Designing a minibinder against a Bacteroidota dTTP/UTP pyrophosphatase

The target is a dTTP/UTP pyrophosphatase from Bacteroidota, possibly a single domain of the protein. Its site spans a helix, an acidic loop and neighboring loop and strand residues. The starting binder has 64 residues and meets this site with two helices.

Target: MKLLLGSNSPRRNELLAQMGYTFKKVAIDCDEAFDIEMPATEVAEYLARQKSNAYITLQKNELLITADTVVISNNTILNKPQNRDEAFQMLSQLSNATHLVQTGFCLRTLEKTISSECITEVTVHVLSPEEIYFYIDKYKPYDKAGAYGIQEWFGLAKVKHLKGCYFNVVGLPCSAIHKRLKDDYGV

Starting binder: SLAEEYYRQIKAVSRDQKALTREFKAAKKAGDRVKARAVFRQMLFNVVLAERLLDLNYEASQLE

Predicted starting complex, target first:
């Protein structure tokens, strides 16, 4: 079985490699979009399926892995912030609250497709305005959903509690994917 | 062949999904919520259709 990773995320690439898998990265030609009326908890799995379907050159004995991760706060999705003010607003919303990090993933061969999701609850300490600006200005989290990365100062200093998979918050629900690869595909 | 026909349909759905995604983003930017919603529902249908065509393509290839 030849594993293909259909993701441009360096974090997903690193995580899959650290699990001991040998795989090839493939490009997915897919624009990501969803309507605000779609329930927030359905978006990540939908996007992972859409990415999988965009790869139309899958061959015999290949297995394609696609994934999408969203940050959900107050039943709305926090995308990547476009500027400093938006990042501040997002981090202010996450302060002293619990939010969800949800990854949808899709595992596809020519014989079968499965998709599923993984949710981690992340509880955050109070963030002062000074702490928020310090984090934004130093780490520039404009490439991160919800304006933070769990492996940075934010995760070290301000994450109070995680319920669920830590690696899901990093970018890939490693244990869930490992289990499905073993159980459903014999990888 | 039937497998080749399903594969052609898969390619067509893939092209349609890309076009629908662009149309959806344009409608959202224009504030046309009615059009954006209608286009998004087509995008949802096409995800399911593509998955079904992939299954049919494989099943047909097993007969050839």

All structures and binding effects here are computed estimates rather than measurements. Each variant is made from, and compared with, the best design so far, and substitutions are always in the binder.

1. With methionine in place of Arg33, predicted binding falls far below that of the starting design. The arginine, on helix 2, only grazes target Ile36 and Glu37, yet the variant has no reliable pose. Its positive charge may matter near the acidic loop.

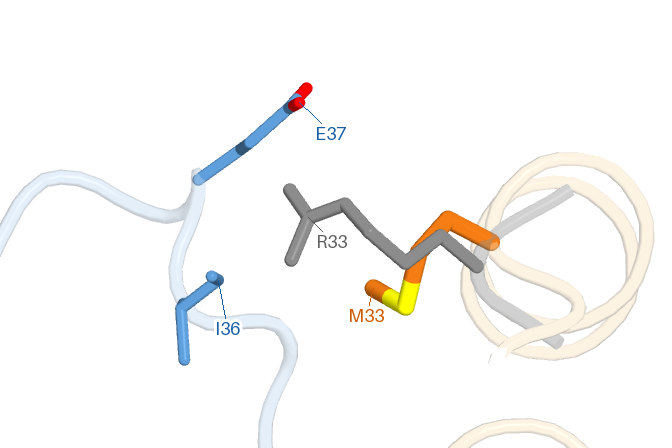
Methionine in place of Arg33 near target Ile36 and Glu37, with the old side chain gray, the new one orange and target residues blue. The close-ups each come from a single predicted structure, whose polar contacts are dashed; a bond that most other predictions lack is treated as absent in the text.

2. Modeling suggests that alanine in place of Val48 costs the binder affinity. This helix 2 valine makes only slight contact with target Arg49, which does not explain why the variant's placement becomes uncertain.

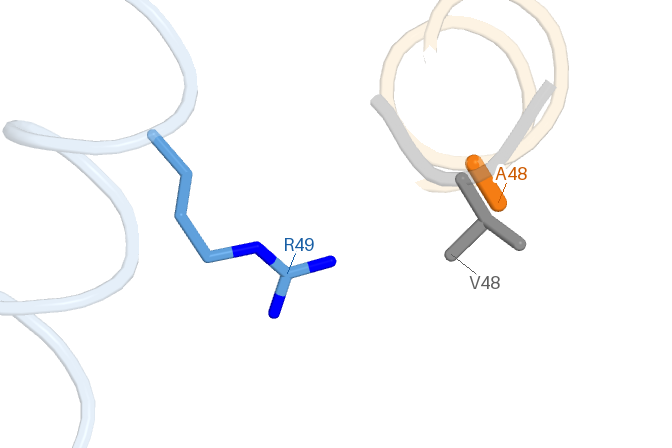
Alanine in place of Val48, beside target Arg49.

3. With glutamate in place of Leu44, the binder is predicted to perform far worse. The leucine, on helix 2, rests against target Met38 and Tyr46, and the variant finds no convincing fit. A carboxylate probably suits neither these hydrophobic partners nor the acidic loop nearby.

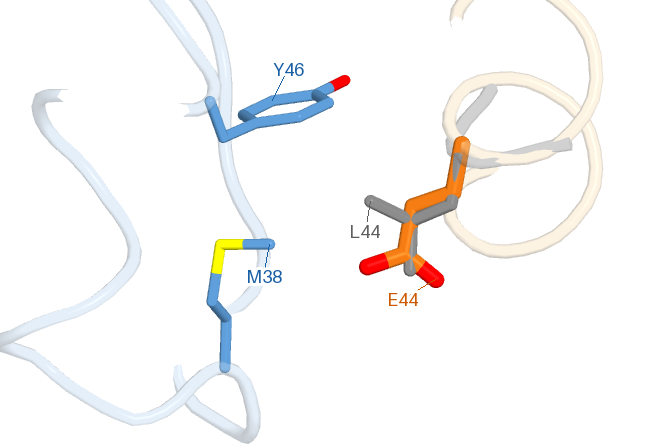
Glutamate in place of Leu44, overlaid on the earlier pose, with target Met38 and Tyr46.

4. Given arginine in place of Phe24, the binder is expected to bind much less readily. The helix 1 ring lies against target Ala33, Phe34 and Asp35, and no dependable pose remains without it. A flexible, charged chain seems a poor substitute for that flat surface.

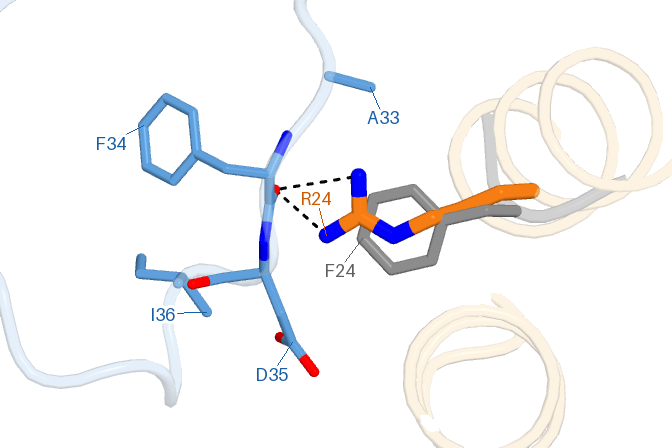
Arginine in place of Phe24, with target Ala33, Phe34, Asp35 and Ile36.

5. For glutamines in place of Met43 and Glu51, both on helix 2, predicted affinity declines sharply. Met43 brushes target Ala33, Tyr46 and Gln50, while Glu51 forms a salt bridge with target Arg49. The variant cannot be placed reliably, perhaps because that charge pair is gone, though either substitution could be responsible.

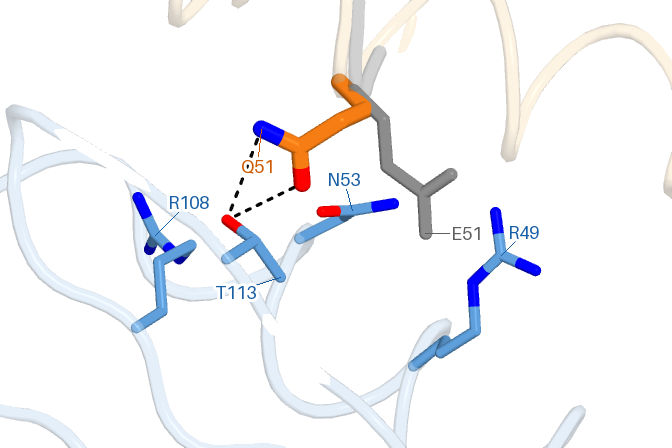
Glutamine in place of Glu51, with target Arg49, Asn53, Arg108 and Thr113.

6. Once methionine is in place of Ser14, the modeled interaction is badly undermined. The helix 1 serine sits at the edge of contact with target Ala54 and Ile56. These light contacts do not explain why the variant has no settled pose.

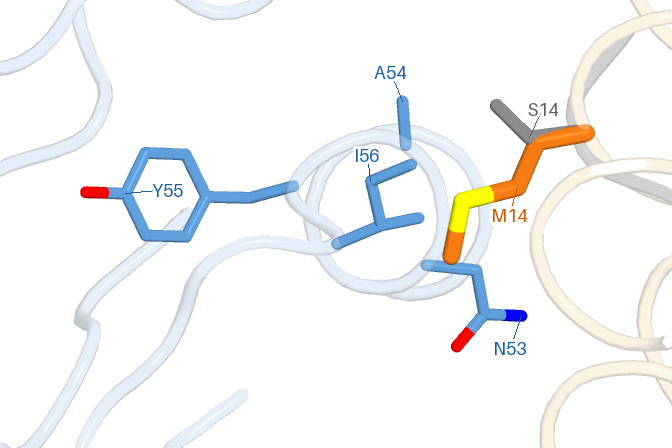
Methionine in place of Ser14, overlaid on the earlier pose, with target Asn53, Ala54, Tyr55 and Ile56.

7. Lysine in place of Arg22, with leucine in place of Glu51, gives a large predicted loss. Arg22, on helix 1, only skims target Asp31, and lysine keeps its charge. Leucine cannot pair with target Arg49, making it the likelier, though unproven, cause of the uncertain pose.

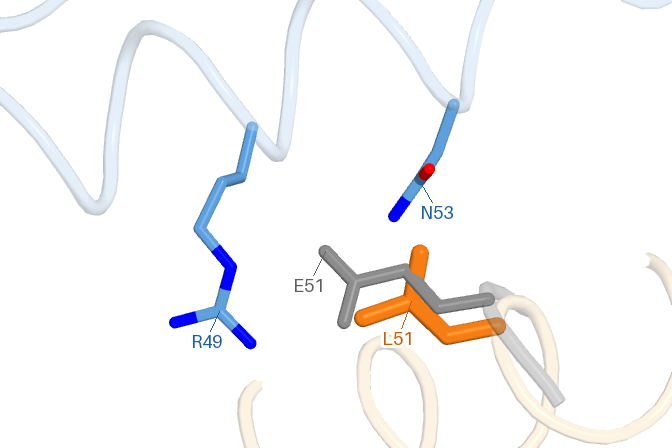
Leucine in place of Glu51, overlaid on the earlier pose, with target Arg49 and Asn53.

8. Modeling suggests that methionine in place of Phe24, with tyrosine in place of Lys25, sacrifices much affinity. Both original residues lean on target Ala33, and Phe24 also covers target Phe34 and Asp35. No trustworthy pose emerges, and losing either the ring or the charge beside the acidic loop could be why.

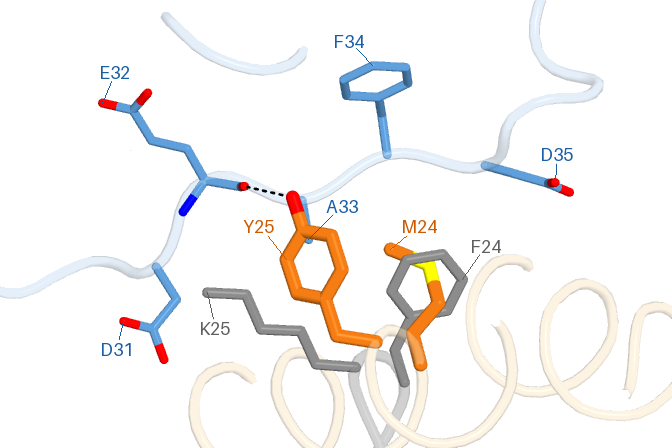
Methionine in place of Phe24 and tyrosine in place of Lys25, with target Asp31 through Asp35.

9. With glutamine in place of Leu44 and phenylalanine in place of Val47, the binder is predicted to fare far worse. Val47 nestles against target Tyr46, Arg49 and Gln50, with a backbone hydrogen bond to target Asn53. The variant's position is unresolved: a ring may crowd this spot, or glutamine may cover target Met38 and Tyr46 poorly.

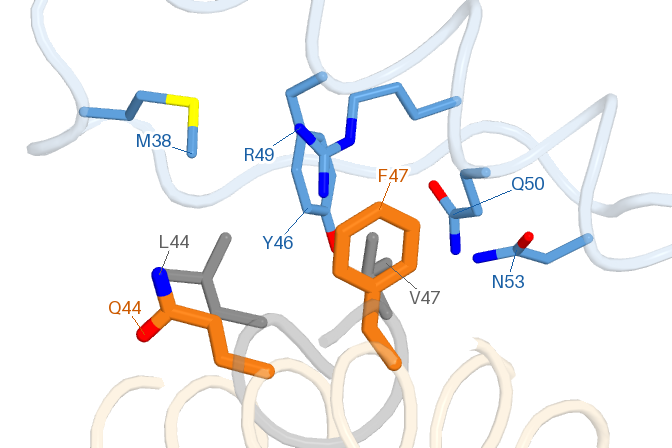
Glutamine in place of Leu44 and phenylalanine in place of Val47, with target Met38, Tyr46, Arg49, Gln50 and Asn53.

10. Carrying glutamine in place of Tyr7 and asparagine in place of Ser14, the binder is expected to bind far less readily. Tyr7, on helix 1, hydrogen-bonds to the backbone of target Ile56, which Ser14 also grazes. Glutamine may not reach as far, but the doubtful pose cannot be pinned on either change.

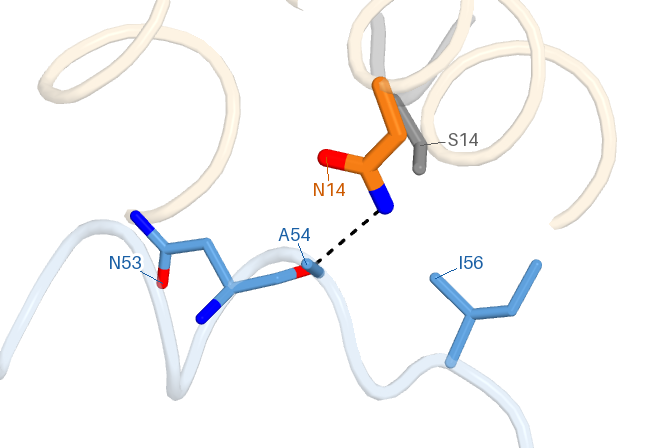
Asparagine in place of Ser14, with target Asn53, Ala54 and Ile56.

11. For leucine in place of Lys18 and methionine in place of Tyr58, computed affinity drops steeply. Lys18, on helix 1, makes a salt bridge with target Asp29. Tyr58, on helix 2, lies against target Leu110 and Glu111 and hydrogen-bonds to the latter. Neither replacement offers those polar links, which may explain the lack of a credible pose.

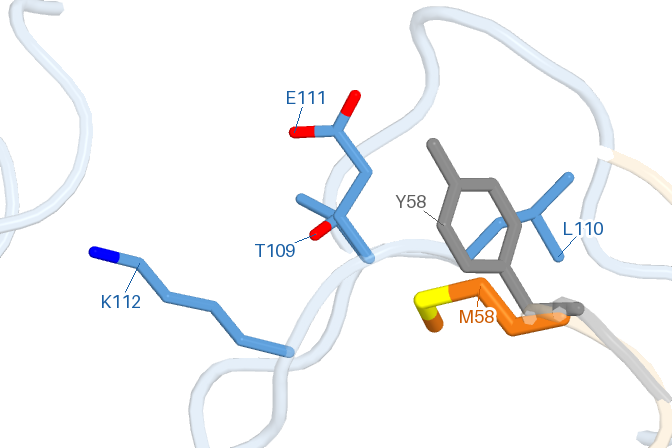
Methionine in place of Tyr58, overlaid on the earlier pose, with target Thr109 through Lys112.

12. Once lysine is in place of Tyr7 and isoleucine in place of Met43, the predicted interaction is greatly weakened. The tyrosine's bond to target Ile56 and the methionine's light contacts give way to an uncertain placement. Their separate contributions are unknown.

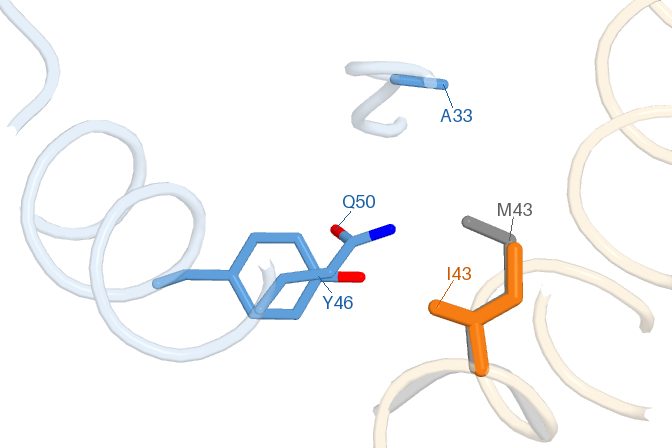
Isoleucine in place of Met43, overlaid on the earlier pose, with target Ala33, Tyr46 and Gln50.

13. Histidine in place of Ser14, with lysine in place of Leu44, gives a predicted gain, and this becomes the best design so far. His14 packs against target Ala54, which serine only grazed, and Lys44 keeps leucine's contacts with target Met38 and Tyr46. Elsewhere, binder Arg37 now rests on target Glu37, while binder Tyr7 loses its hydrogen bond. Lysine's hydrocarbon stem plausibly stands in for leucine while its charge, unlike glutamate's, suits the acidic loop, but neither substitution can be credited alone.

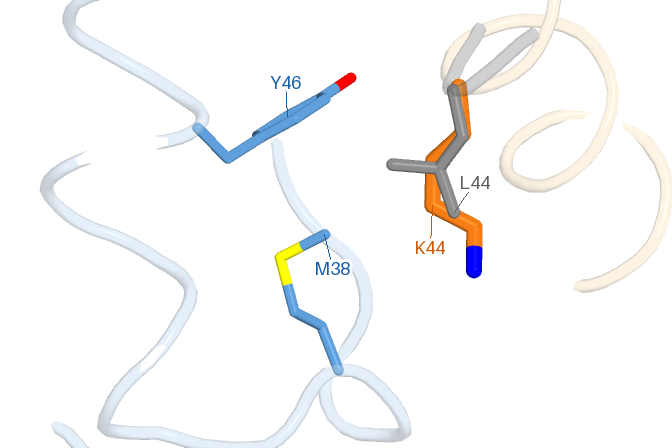
Lysine in place of Leu44, with target Met38 and Tyr46.

14. Modeling suggests that tryptophan in place of Phe24, with tyrosine in place of Glu51, costs a great deal of affinity. The variant has no reliable pose. Tryptophan may be too bulky for the loop around target Phe34, and tyrosine lacks the charge of Glu51, which pairs with target Arg49 and rests against target Asn53.

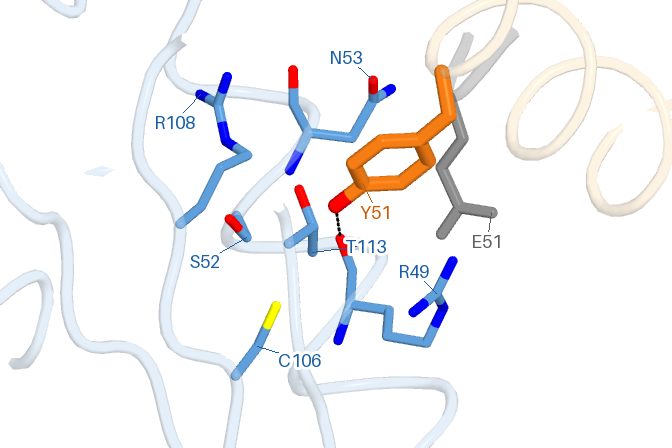
Tyrosine in place of Glu51, with target Arg49, Ser52, Asn53, Cys106, Arg108 and Thr113.

15. With phenylalanine in place of Leu54, the binder is predicted to perform far better, and the substitution is carried forward. On helix 2, the leucine packs against target Asn53, whereas the ring reaches both Asn53 and target Arg108. Binder Tyr7 also regains its hydrogen bond to target Ile56. The broader aromatic face probably fills this spot better and may interact favorably with the arginine's charge.

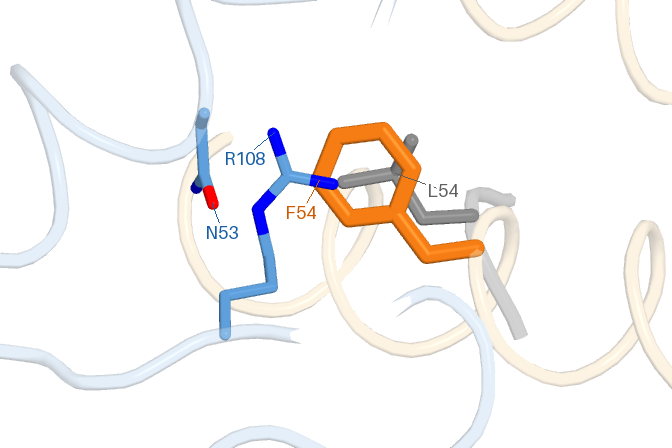
Phenylalanine in place of Leu54, with target Asn53 and Arg108.

16. Given glutamate in place of Lys11 and serine in place of Ala36, the binder is expected to bind about as before, and neither is kept. On helix 1, Glu11 only brushes target Ile56, against which lysine packs. On helix 2, Ser36 grazes target Asp35, where alanine has no steady contact. Binder Lys25 gains a salt bridge with target Asp31, so small gains and losses may cancel.

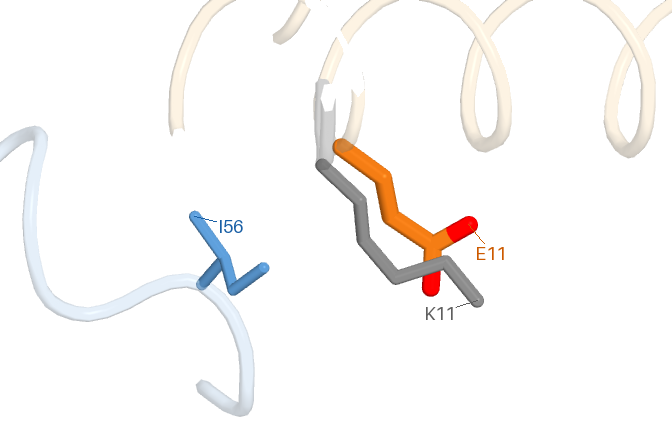
Glutamate in place of Lys11, beside target Ile56.

17. For glutamate in place of Lys25 and isoleucine in place of Met43, predicted affinity declines greatly. Lys25 lightly touches target Asp31, Glu32 and Ala33, but glutamate keeps only Ala33. Ile43 still skims target Tyr46 and Gln50 but loses Ala33. Repulsion between Glu25 and the acidic loop is plausible, although isoleucine may contribute.

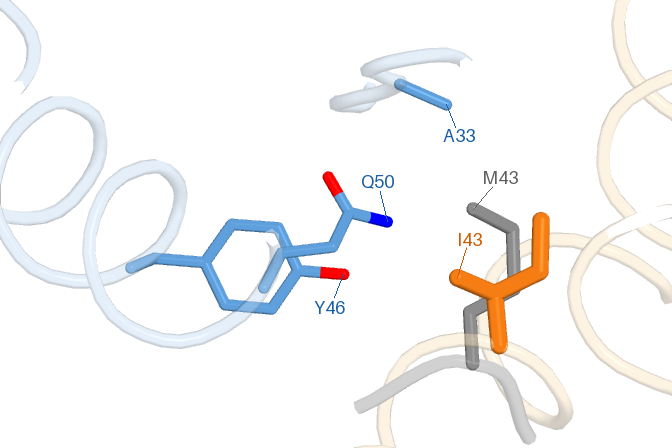
Isoleucine in place of Met43, with target Ala33, Tyr46 and Gln50.

The best design overall is variant 15, which combines His14, Lys44 and Phe54. Its interface is modeled with confidence, and its predicted binding is far better than the starting design's.

Final binder: SLAEEYYRQIKAVHRDQKALTREFKAAKKAGDRVKARAVFRQMKFNVVLAERLFDLNYEASQLE

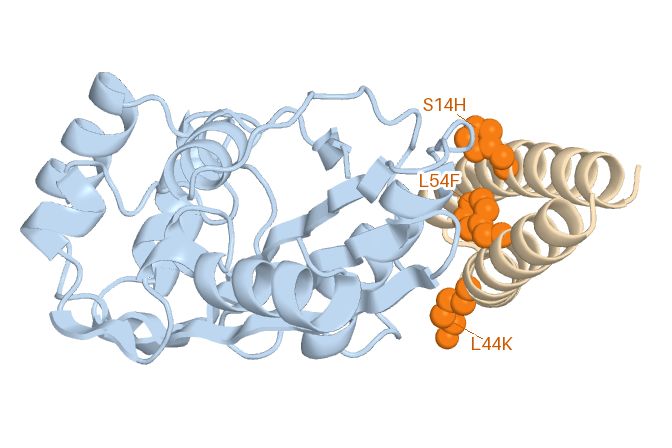
The final complex, with the target pale blue, the binder pale orange and side chains that differ from the start as orange spheres.

The predictions favor positive charge along the target's acidic loop, where binder Lys18 pairs with Asp29 and binder Arg37 with Glu37, and an acid at binder position 51 facing target Arg49. They favor phenylalanine at binder positions 24 and 40 around target Phe34, and most clearly at 54, against target Asn53 and Arg108. Compact Val47 sits on the target helix, and Lys44 covers target Met38 and Tyr46, modeled as a gain together with His14 beside target Ala54. Binder Ile10 packs against target Ile56, while Tyr7 and Tyr58 supply hydrogen bonds at either end of the site.

The predictions argue against glutamate at binder position 44, arginine at 24 and, on evidence from paired substitutions, glutamate at 25 or replacing Glu51 or the two tyrosines. Light contact is no license to substitute: methionine at 14 or 33 and alanine at 48 each lower predicted binding.